# Mutating a two-helix minibinder against CheD

A lone cysteine, at the end of a loop rich in glycine and serine, marks the site studied here. It belongs to the target, a probable chemoreceptor glutamine deamidase CheD from Bacillota.

Target sequence: MKKIRVKMADLNVGKEDDILITSGLGSCVGIALYDPRTKVGGLAHIMLPKAPNNRKNNNPAKYADTAIRLLLDELERARASKRRLVAKIAGGAQMFKFDNANSQMQIGARNAEAVKEILKKEKIKLLAEDVGKDYGRTMEFHLKDNKVLIKTVKGEDQVL

Starting binder, 64 residues: NPEDEFWDELDRVFDELLEEFSGALENAPDDDEYDELMERFHNEFEQAMRRILKRMERRARKRQ

A model of the two together, with the target as the first chain:
Amino acid sequence: MKKIRVKMADLNVGKEDDILITSGLGSCVGIALYDPRTKVGGLAHIMLPKAPNNRKNNNPAKYADTAIRLLLDELERARASKRRLVAKIAGGAQMFKFDNANSQMQIGARNAEAVKEILKKEKIKLLAEDVGKDYGRTMEFHLKDNKVLIKTVKGEDQVL
Amino acid sequence: NPEDEFWDELDRVFDELLEEFSGALENAPDDDEYDELMERFHNEFEQAMRRILKRMERRARKRQ
């Protein structure tokens, strides 16, 4: 059994006995993809909803759209099948309010929305989510059984 | 447009902050210290987002 930390704006894949962990999920989103047949899975920690069009993207894992594409490539390289992938996500909190903005700059909501739209386009079933609210989360992804443990500062754990 | 400016500036701030923290994150001796560093990073990133939003809010009022 191996614990694999996934850094901010990064992603990794693992196999049956691995545990993938990412902490510091405020307005950012953790994306767990899992192939239940091979028990291969991957975890991405995205920070922003969309990669820039007008400059070089030096870190595809930073953005929801390029991170999911890269994670799919890594999962296929690890012998997972895209057709079998299921997803669980967490994060997308709104840690502050914008006094006169009408929604477009709610970073947490924009990240969660972008991730869900991309998963739908890729025909990846979203099994569970713990998004929004106003608190940070740690996401612990167990590849043996596809359990995702959500830990918060309040110590109330949730299983997705 | 103001939304594109927000995302562009936030993008740059993220890269600067990650560079600042990268050495400490790589050298963290255990999971507890790593998690503390991640909490500090998150807090600083959220504070930077707040400053960017306040600046843009002030600019929007002056145009009215």
């Amino acid at each position: 059994m191996k614990k694999i930390r996934v850094k901010m704006a990064d992603l990794n894949v693992g196999k049956e006995d691995d545990i993938l962990i990412t902490s510091g999920l405020g307005s950012c989103v953790g994306i767990a993809l899992y192939d239940p047949r091979t028990k291969v899975g991957g975890l991405a920690h995205i920070m922003l909803p969309k990669a820039p069009n007008n400059r070089k993207n030096n870190n595809p894992a930073k953005y929801a759209d390029t991170a999911i594409r890269l994670l799919l490539d890594e999962l296929e390289r690890a012998r997972a099948s895209k057709r079998r992938l299921v997803a669980k996500i967490a994060g997308g909190a709104q840690m502050f309010k914008f006094d006169n903005a009408n929604s477009q700059m709610q970073i947490g909501a924009r990240n969660a929305e972008a991730v869900k739209e991309i998963l739908k386009k890729e025909k990846i079933k979203l099994l569970a989510e713990d998004v929004g609210k106003d608190y940070g989360r740690t996401m612990e992804f167990h590849l043996k059984d596809n359990k995702v443990l959500i830990k918060t500062v309040k110590g109330e754990d949730q299983v997705l | 447009n103001p939304e594109d400016e927000f995302w562009d500036e936030l993008d740059r701030v993220f890269d600067e902050l990650l560079e600042e923290f990268s050495g400490a994150l790589e050298n963290a001796p255990d999971d507890d210290e790593y998690d503390e560093l991640m909490e500090r990073f998150h807090n600083e990133f959220e504070q930077a987002m707040r400053r960017i939003l306040k600046r843009m809010e002030r600019r929007a009022r002056k145009r009215q």

The binder's first helix lay across target Leu48 and Ile107, with acidic side chains reaching Arg55, Lys62 and Arg110. Its second helix ran from target Arg5, past the loop leading to Cys28, to Phe98 and Met105. Each mutant was made from the working design, the best so far, and compared with it. All structures and outcomes were computed, and none was tested experimentally.

## D31S/E57M

With D31S/E57M, predicted binding was reduced. Binder Asp31 had formed a salt bridge with target Arg5, whereas serine offered only a hydrogen bond. Met57 brushed target Ala101 and Asn102, where glutamate had found no stable partner. The lost charge pair was a plausible cause, though it was not tested separately. The starting sequence remained the working design.

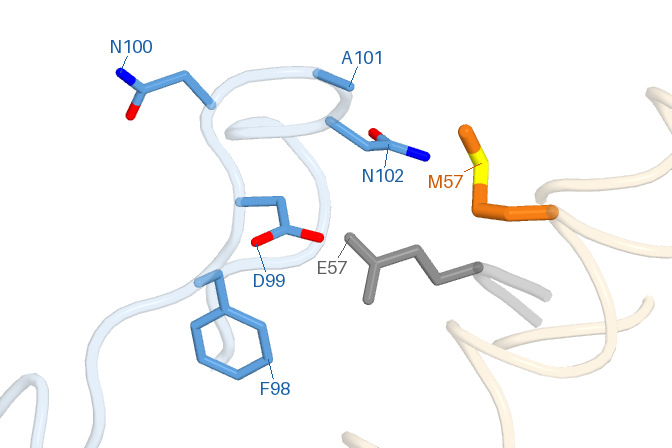
E57M near target Phe98, Asp99, Ala101 and Asn102, with the old side chain gray, the new one orange and target residues blue. Here and below, any dashes link polar atoms that lie close in one sampled model; a bond that most other predictions lack is treated as absent in the text.

## L10F/L25I

The modelled interface deteriorated sharply with L10F/L25I, and both mutations were dropped. Binder Leu10 had rested against target Leu48 and Ile107, while Leu25 only grazed target Met8. The mutant could not be placed reliably on the target, so it had no contacts to interpret. A phenyl ring may have been too bulky at position 10, but isoleucine could also have disturbed the binder's fold.

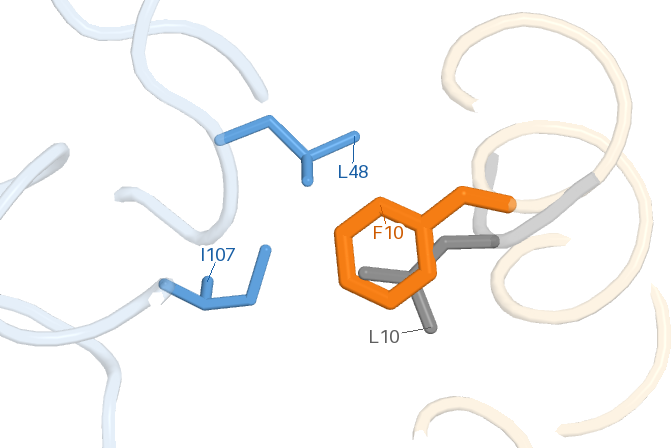
L10F beside target Leu48 and Ile107.

## F6Y/E26G

F6Y/E26G left predicted binding essentially unchanged and was not kept. Binder Tyr6 preserved phenylalanine's packing against target Met105 and added a hydrogen bond to its backbone, while Gly26 gave up a faint contact with target Lys7. An added hydrogen bond need not pay, since polar groups must shed water to form one.

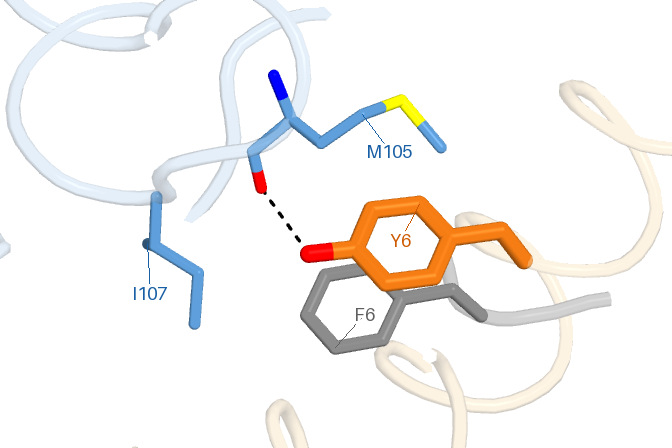
F6Y beside target Met105 and Ile107.

## L53V

Predicted binding held steady with L53V. Like leucine, binder Val53 lay against target Phe98 and Met105, suggesting that a smaller hydrophobic side chain could serve this patch. The working design retained leucine.

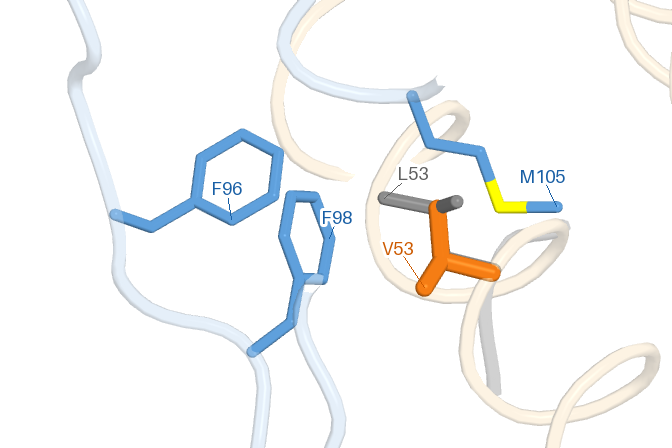
L53V among target Phe96, Phe98 and Met105.

## E57T

E57T made no appreciable difference to the modelled interface and was set aside. Neither glutamate nor threonine at binder position 57 touched the target consistently, so there was little to gain or lose.

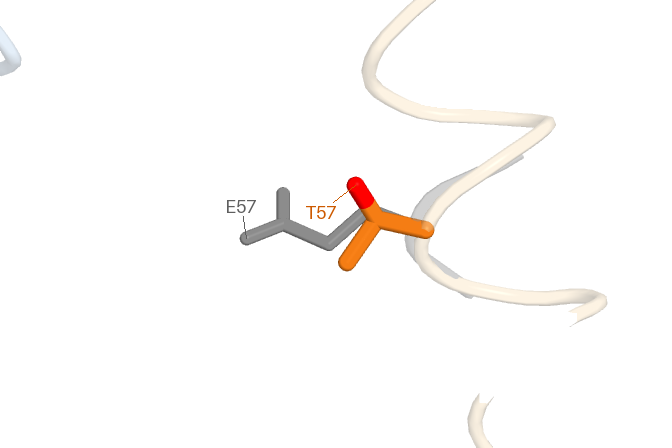
E57T, with the old binder laid onto the new pose and no target residue near enough to draw.

## W7Y/M38Q

W7Y/M38Q was predicted to strengthen binding greatly and became the working design. Binder Trp7 had covered target Leu48, Pro49, Ile107 and Arg110. Tyrosine let go of Arg110, kept the hydrophobic contacts and hydrogen-bonded to the backbone of target Gln104.

On the second helix, Met38 had lain against target Met8 and Gly24. Glutamine instead met target Lys7 and Ser23 and hydrogen-bonded to the Ser23 backbone, while binder Asp35 lost its own bond to that serine. Both new side chains thus combined packing with a bond to the target's main chain. That may explain the gain, but their shares could not be separated.

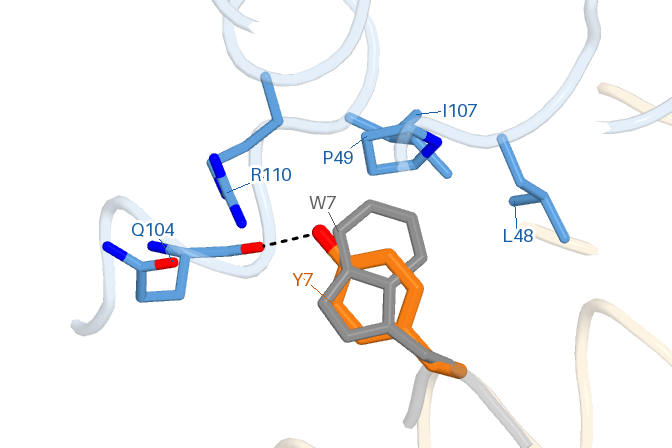
W7Y among target Leu48, Pro49, Gln104, Ile107 and Arg110.

## D11A/Q38N

D11A/Q38N greatly reduced predicted binding and was rejected. Binder Asp11 had formed salt bridges with target Arg55 and Lys62, hydrogen-bonded to Lys62 and Tyr63, and packed against Leu48 and Tyr63. Alanine kept only glancing contacts. Asn38 still hydrogen-bonded to target Ser23 but lost glutamine's packing against Lys7 and Ser23. Removing a carboxylate from a basic cluster seemed the likelier cause, although shortening residue 38 may have contributed.

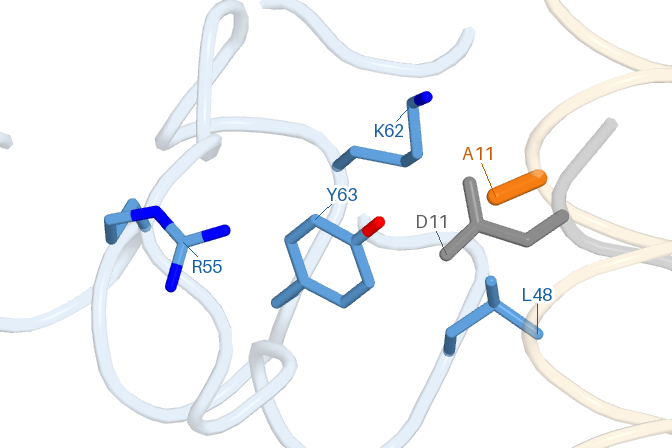
D11A facing target Leu48, Arg55, Lys62 and Tyr63.

## K62R

For K62R, predicted binding was about the same, and lysine stayed. This was the binder's own Lys62, near its C-terminus, where neither lysine nor arginine engaged the target. A hydrogen bond appeared elsewhere, between binder Tyr7 and target Arg110, without evident benefit.

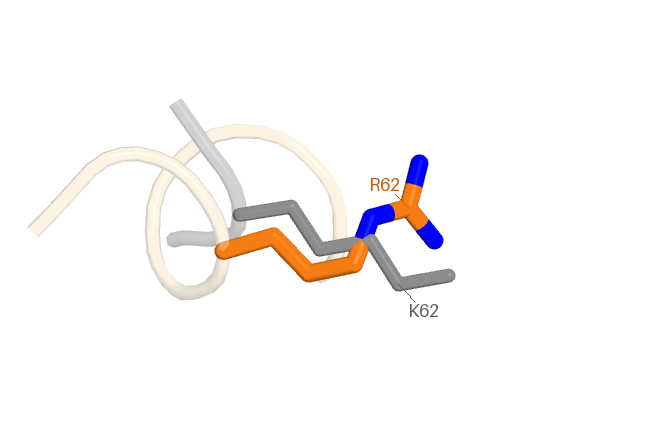
Binder mutation K62R, with no target residue near enough to draw.

## R50Y/E57S

The modelled interface neither improved nor deteriorated with R50Y/E57S, so the pair was not adopted. Binder Arg50 had leaned on target Phe96, and tyrosine reached Phe98 as well. Ser57 also touched Phe98 and removed a negative charge that, in the working design, lay near target Asp99. However, binder Met49 and Leu53 lost contact with Phe96, so packing may simply have been redistributed.

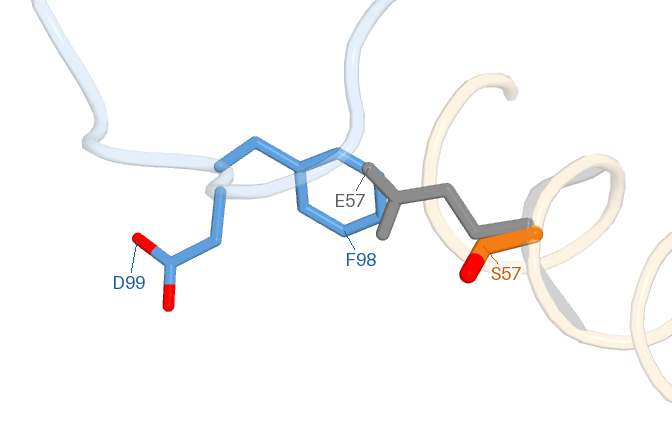
E57S near target Phe98 and Asp99.

## E46T/E57R

E46T/E57R was predicted to weaken binding and was discarded. Binder Glu46 had hydrogen-bonded to the backbone and side chain of target Ser27, next to the cysteine, and packed against Met95. Threonine, shorter and uncharged, touched Phe96 instead. Arg57 rested on target Phe98 and ended the like-charge pairing with Asp99, but any benefit was apparently outweighed by the loss at Ser27.

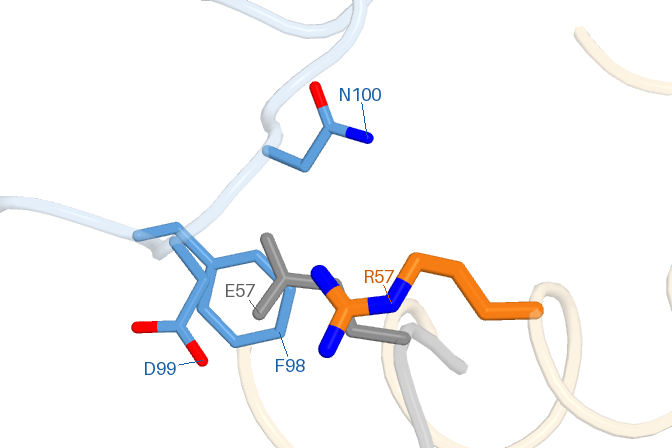
E57R near target Phe98, Asp99 and Asn100.

## Q38F

Q38F alone caused a large drop in predicted binding, and glutamine was retained. Binder Phe38 still lay against target Lys7 and Ser23 and even added Met8, but it could not hydrogen-bond to the Ser23 backbone. A rigid ring probably crowded this spot and left the backbone without a polar partner. Additional hydrophobic contact did not compensate.

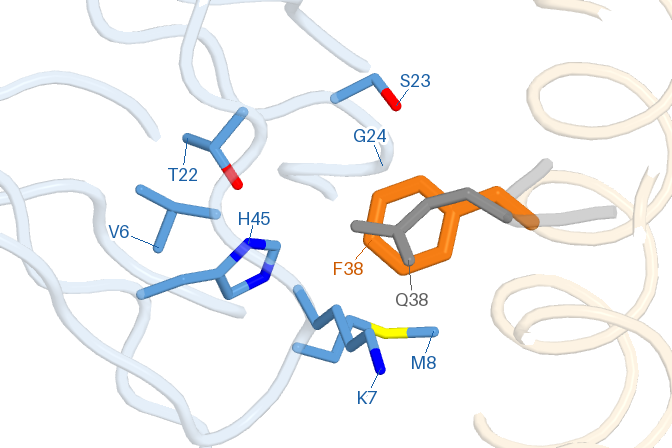
Q38F among target Val6, Lys7, Met8, Ser23, Gly24 and His45.

## E46A

Under E46A the modelled interface deteriorated, so Glu46 stayed. Like threonine, binder Ala46 touched target Phe96 and lost the contacts with Ser27 and Met95. In both mutants, binder Phe14 also came away from target Met8, and binder Phe45 from target Met47. This single mutation isolated the value of the glutamate, whose hold on the loop may help seat the whole binder.

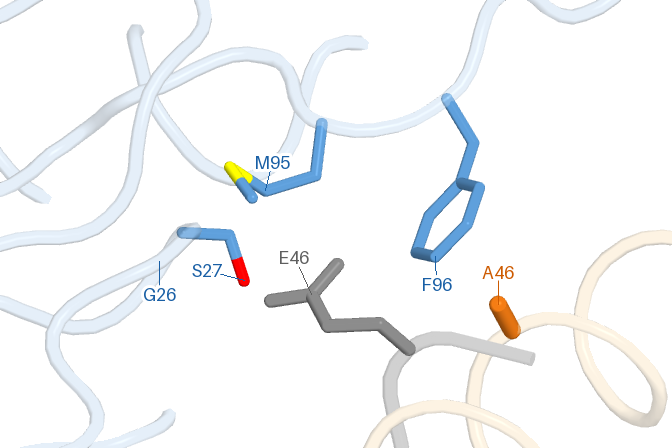
E46A near target Gly26, Ser27, Met95 and Phe96.

## F6Q

Predicted binding fell steeply with F6Q, which was not carried forward. Binder Phe6 had packed against target Met105, whereas glutamine lay against Gln104. Binder Leu10 also lost target Leu48, and binder Gln38 lost its bond to the Ser23 backbone. Since tyrosine had been tolerated earlier, position 6 appeared to need a ring or comparable nonpolar surface over Met105.

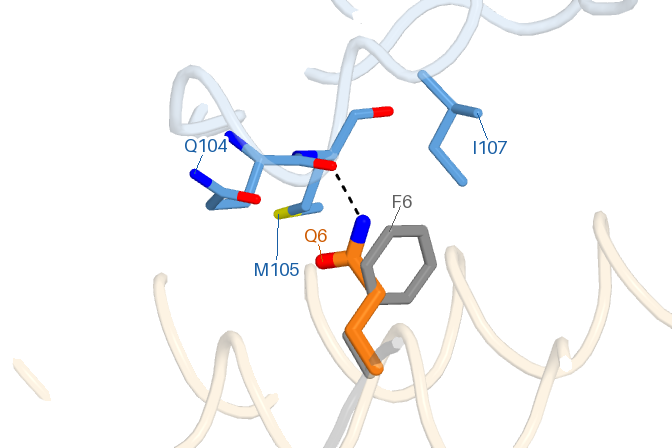
F6Q near target Gln104, Met105 and Ile107.

## E57M

On its own, E57M left predicted binding much as it was and was not kept. Binder Met57 packed against target Phe98 and Ala101 and removed the charge near Asp99, while binder Leu53 slipped off Phe96. This neutral result pointed to D31S as the harmful part of the first mutant, though the working design had changed since then.

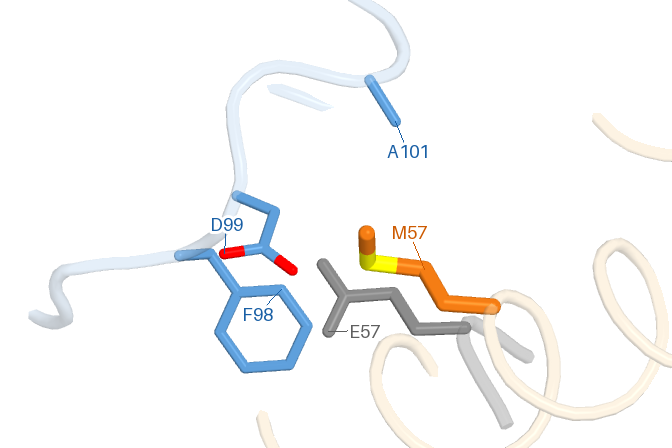
E57M near target Phe98, Asp99 and Ala101.

## H42G

With H42G, predicted binding was improved, and this mutant became the working design. Binder His42 had pressed against target Met8 and Gly24, which glycine scarcely touched. One helical turn along, binder Glu46 gained packing against target Gly26 and Ser27. Glycine usually destabilizes a helix, but here removing the side chain may have let the helix settle closer to the loop.

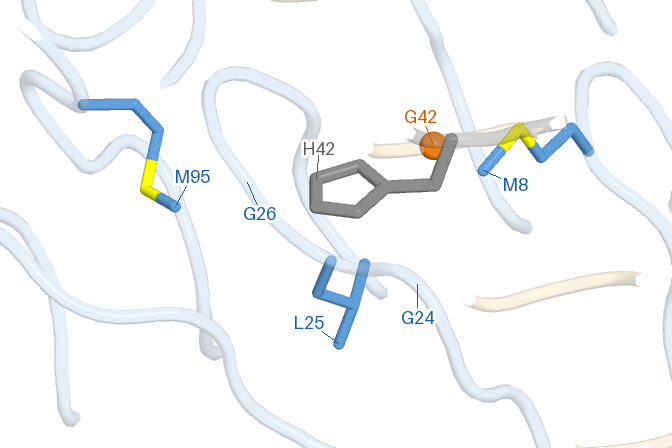
H42G near target Met8, Gly24, Leu25, Gly26 and Met95.

## R50K

R50K had no clear effect on predicted binding, and arginine remained. Both side chains at binder position 50 lay against target Phe96, presumably through their aliphatic stems. Binder Glu46 lost its packing against target Gly26 without apparent cost, so that contact alone was unlikely to explain the gain from Gly42.

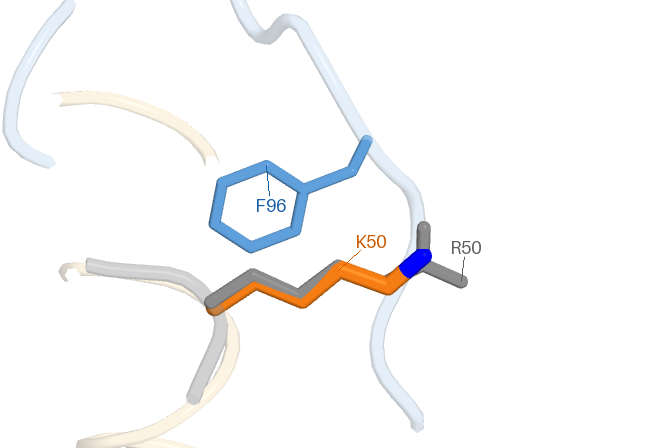
R50K beside target Phe96.

## L10V/L53R

The modelled interface was about equally good with L10V/L53R, and neither mutation was adopted. Binder Val10 kept leucine's contact with target Ile107 but lost Leu48. Arg53 gave up leucine's contact with target Phe96, kept Phe98 and Met105, and hydrogen-bonded to the backbones of Asn100 and Met105. Each mutation may have been neutral, or a gain may have masked a loss.

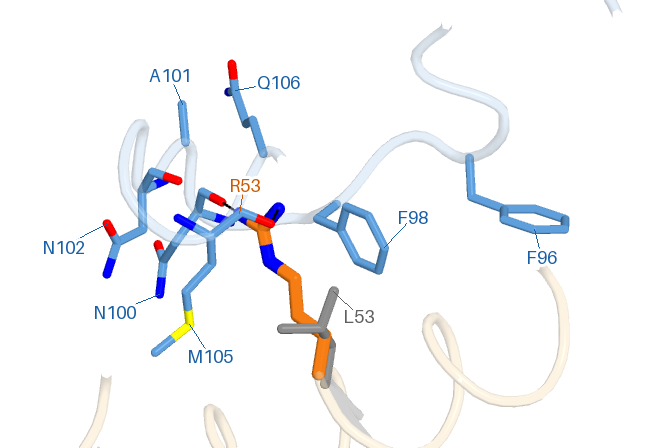
L53R near target Phe96, Phe98, Asn100 and Met105.

## The resulting design

The best design overall carried W7Y/M38Q/H42G. Its interface was modelled with confidence, and its predicted binding was far better than that of the starting sequence.

Final sequence: NPEDEFYDELDRVFDELLEEFSGALENAPDDDEYDELQERFGNEFEQAMRRILKRMERRARKRQ

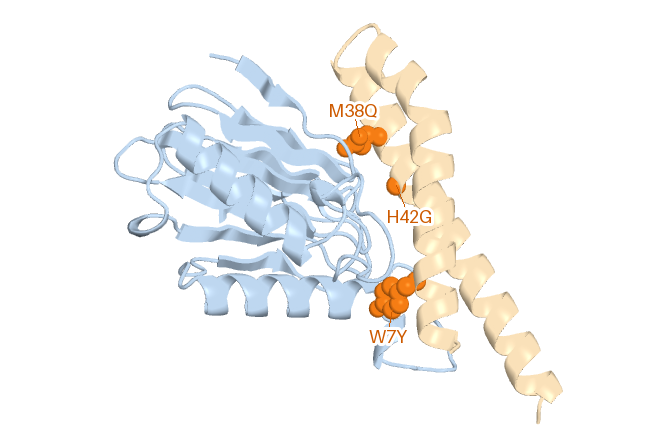
The final complex, with the target pale blue, the binder pale orange and side chains that differ from the start as orange spheres.

## What the predictions favor against CheD

On the first helix, the predictions favored an aromatic ring at binder position 6, over target Met105, and tyrosine at 7, between target Leu48, Pro49, Ile107 and the Gln104 backbone. Position 10 suited a modest aliphatic side chain. Asp11, flanked by Asp8 and Asp15, answered target Arg55 and Lys62. The evidence at 7, 10 and 11 came from paired mutations and was correspondingly less certain.

On the second helix, they favored glutamine at binder position 38, bonded in the final model to the backbones of target Val6 and Ser23, glycine over histidine at 42, and glutamate at 46 to hold target Ser27. Asp31 was probably worth keeping opposite target Arg5. Binder Phe14, Phe41 and Phe45 covered the patch around target Met8 and Met47 but were never varied. Positions 50, 53 and 57 tolerated several side chains with no predicted gain.

The changes to avoid were glutamine at binder position 6, phenylalanine at 38 and a short, neutral residue at 46, and probably also a bulky ring at 10 or loss of the acid at 11 or 31. In these models, the target preferred hydrophobic cover on its nonpolar patches, acids at its basic residues, and compact or hydrogen-bonding partners along the loop leading to its cysteine.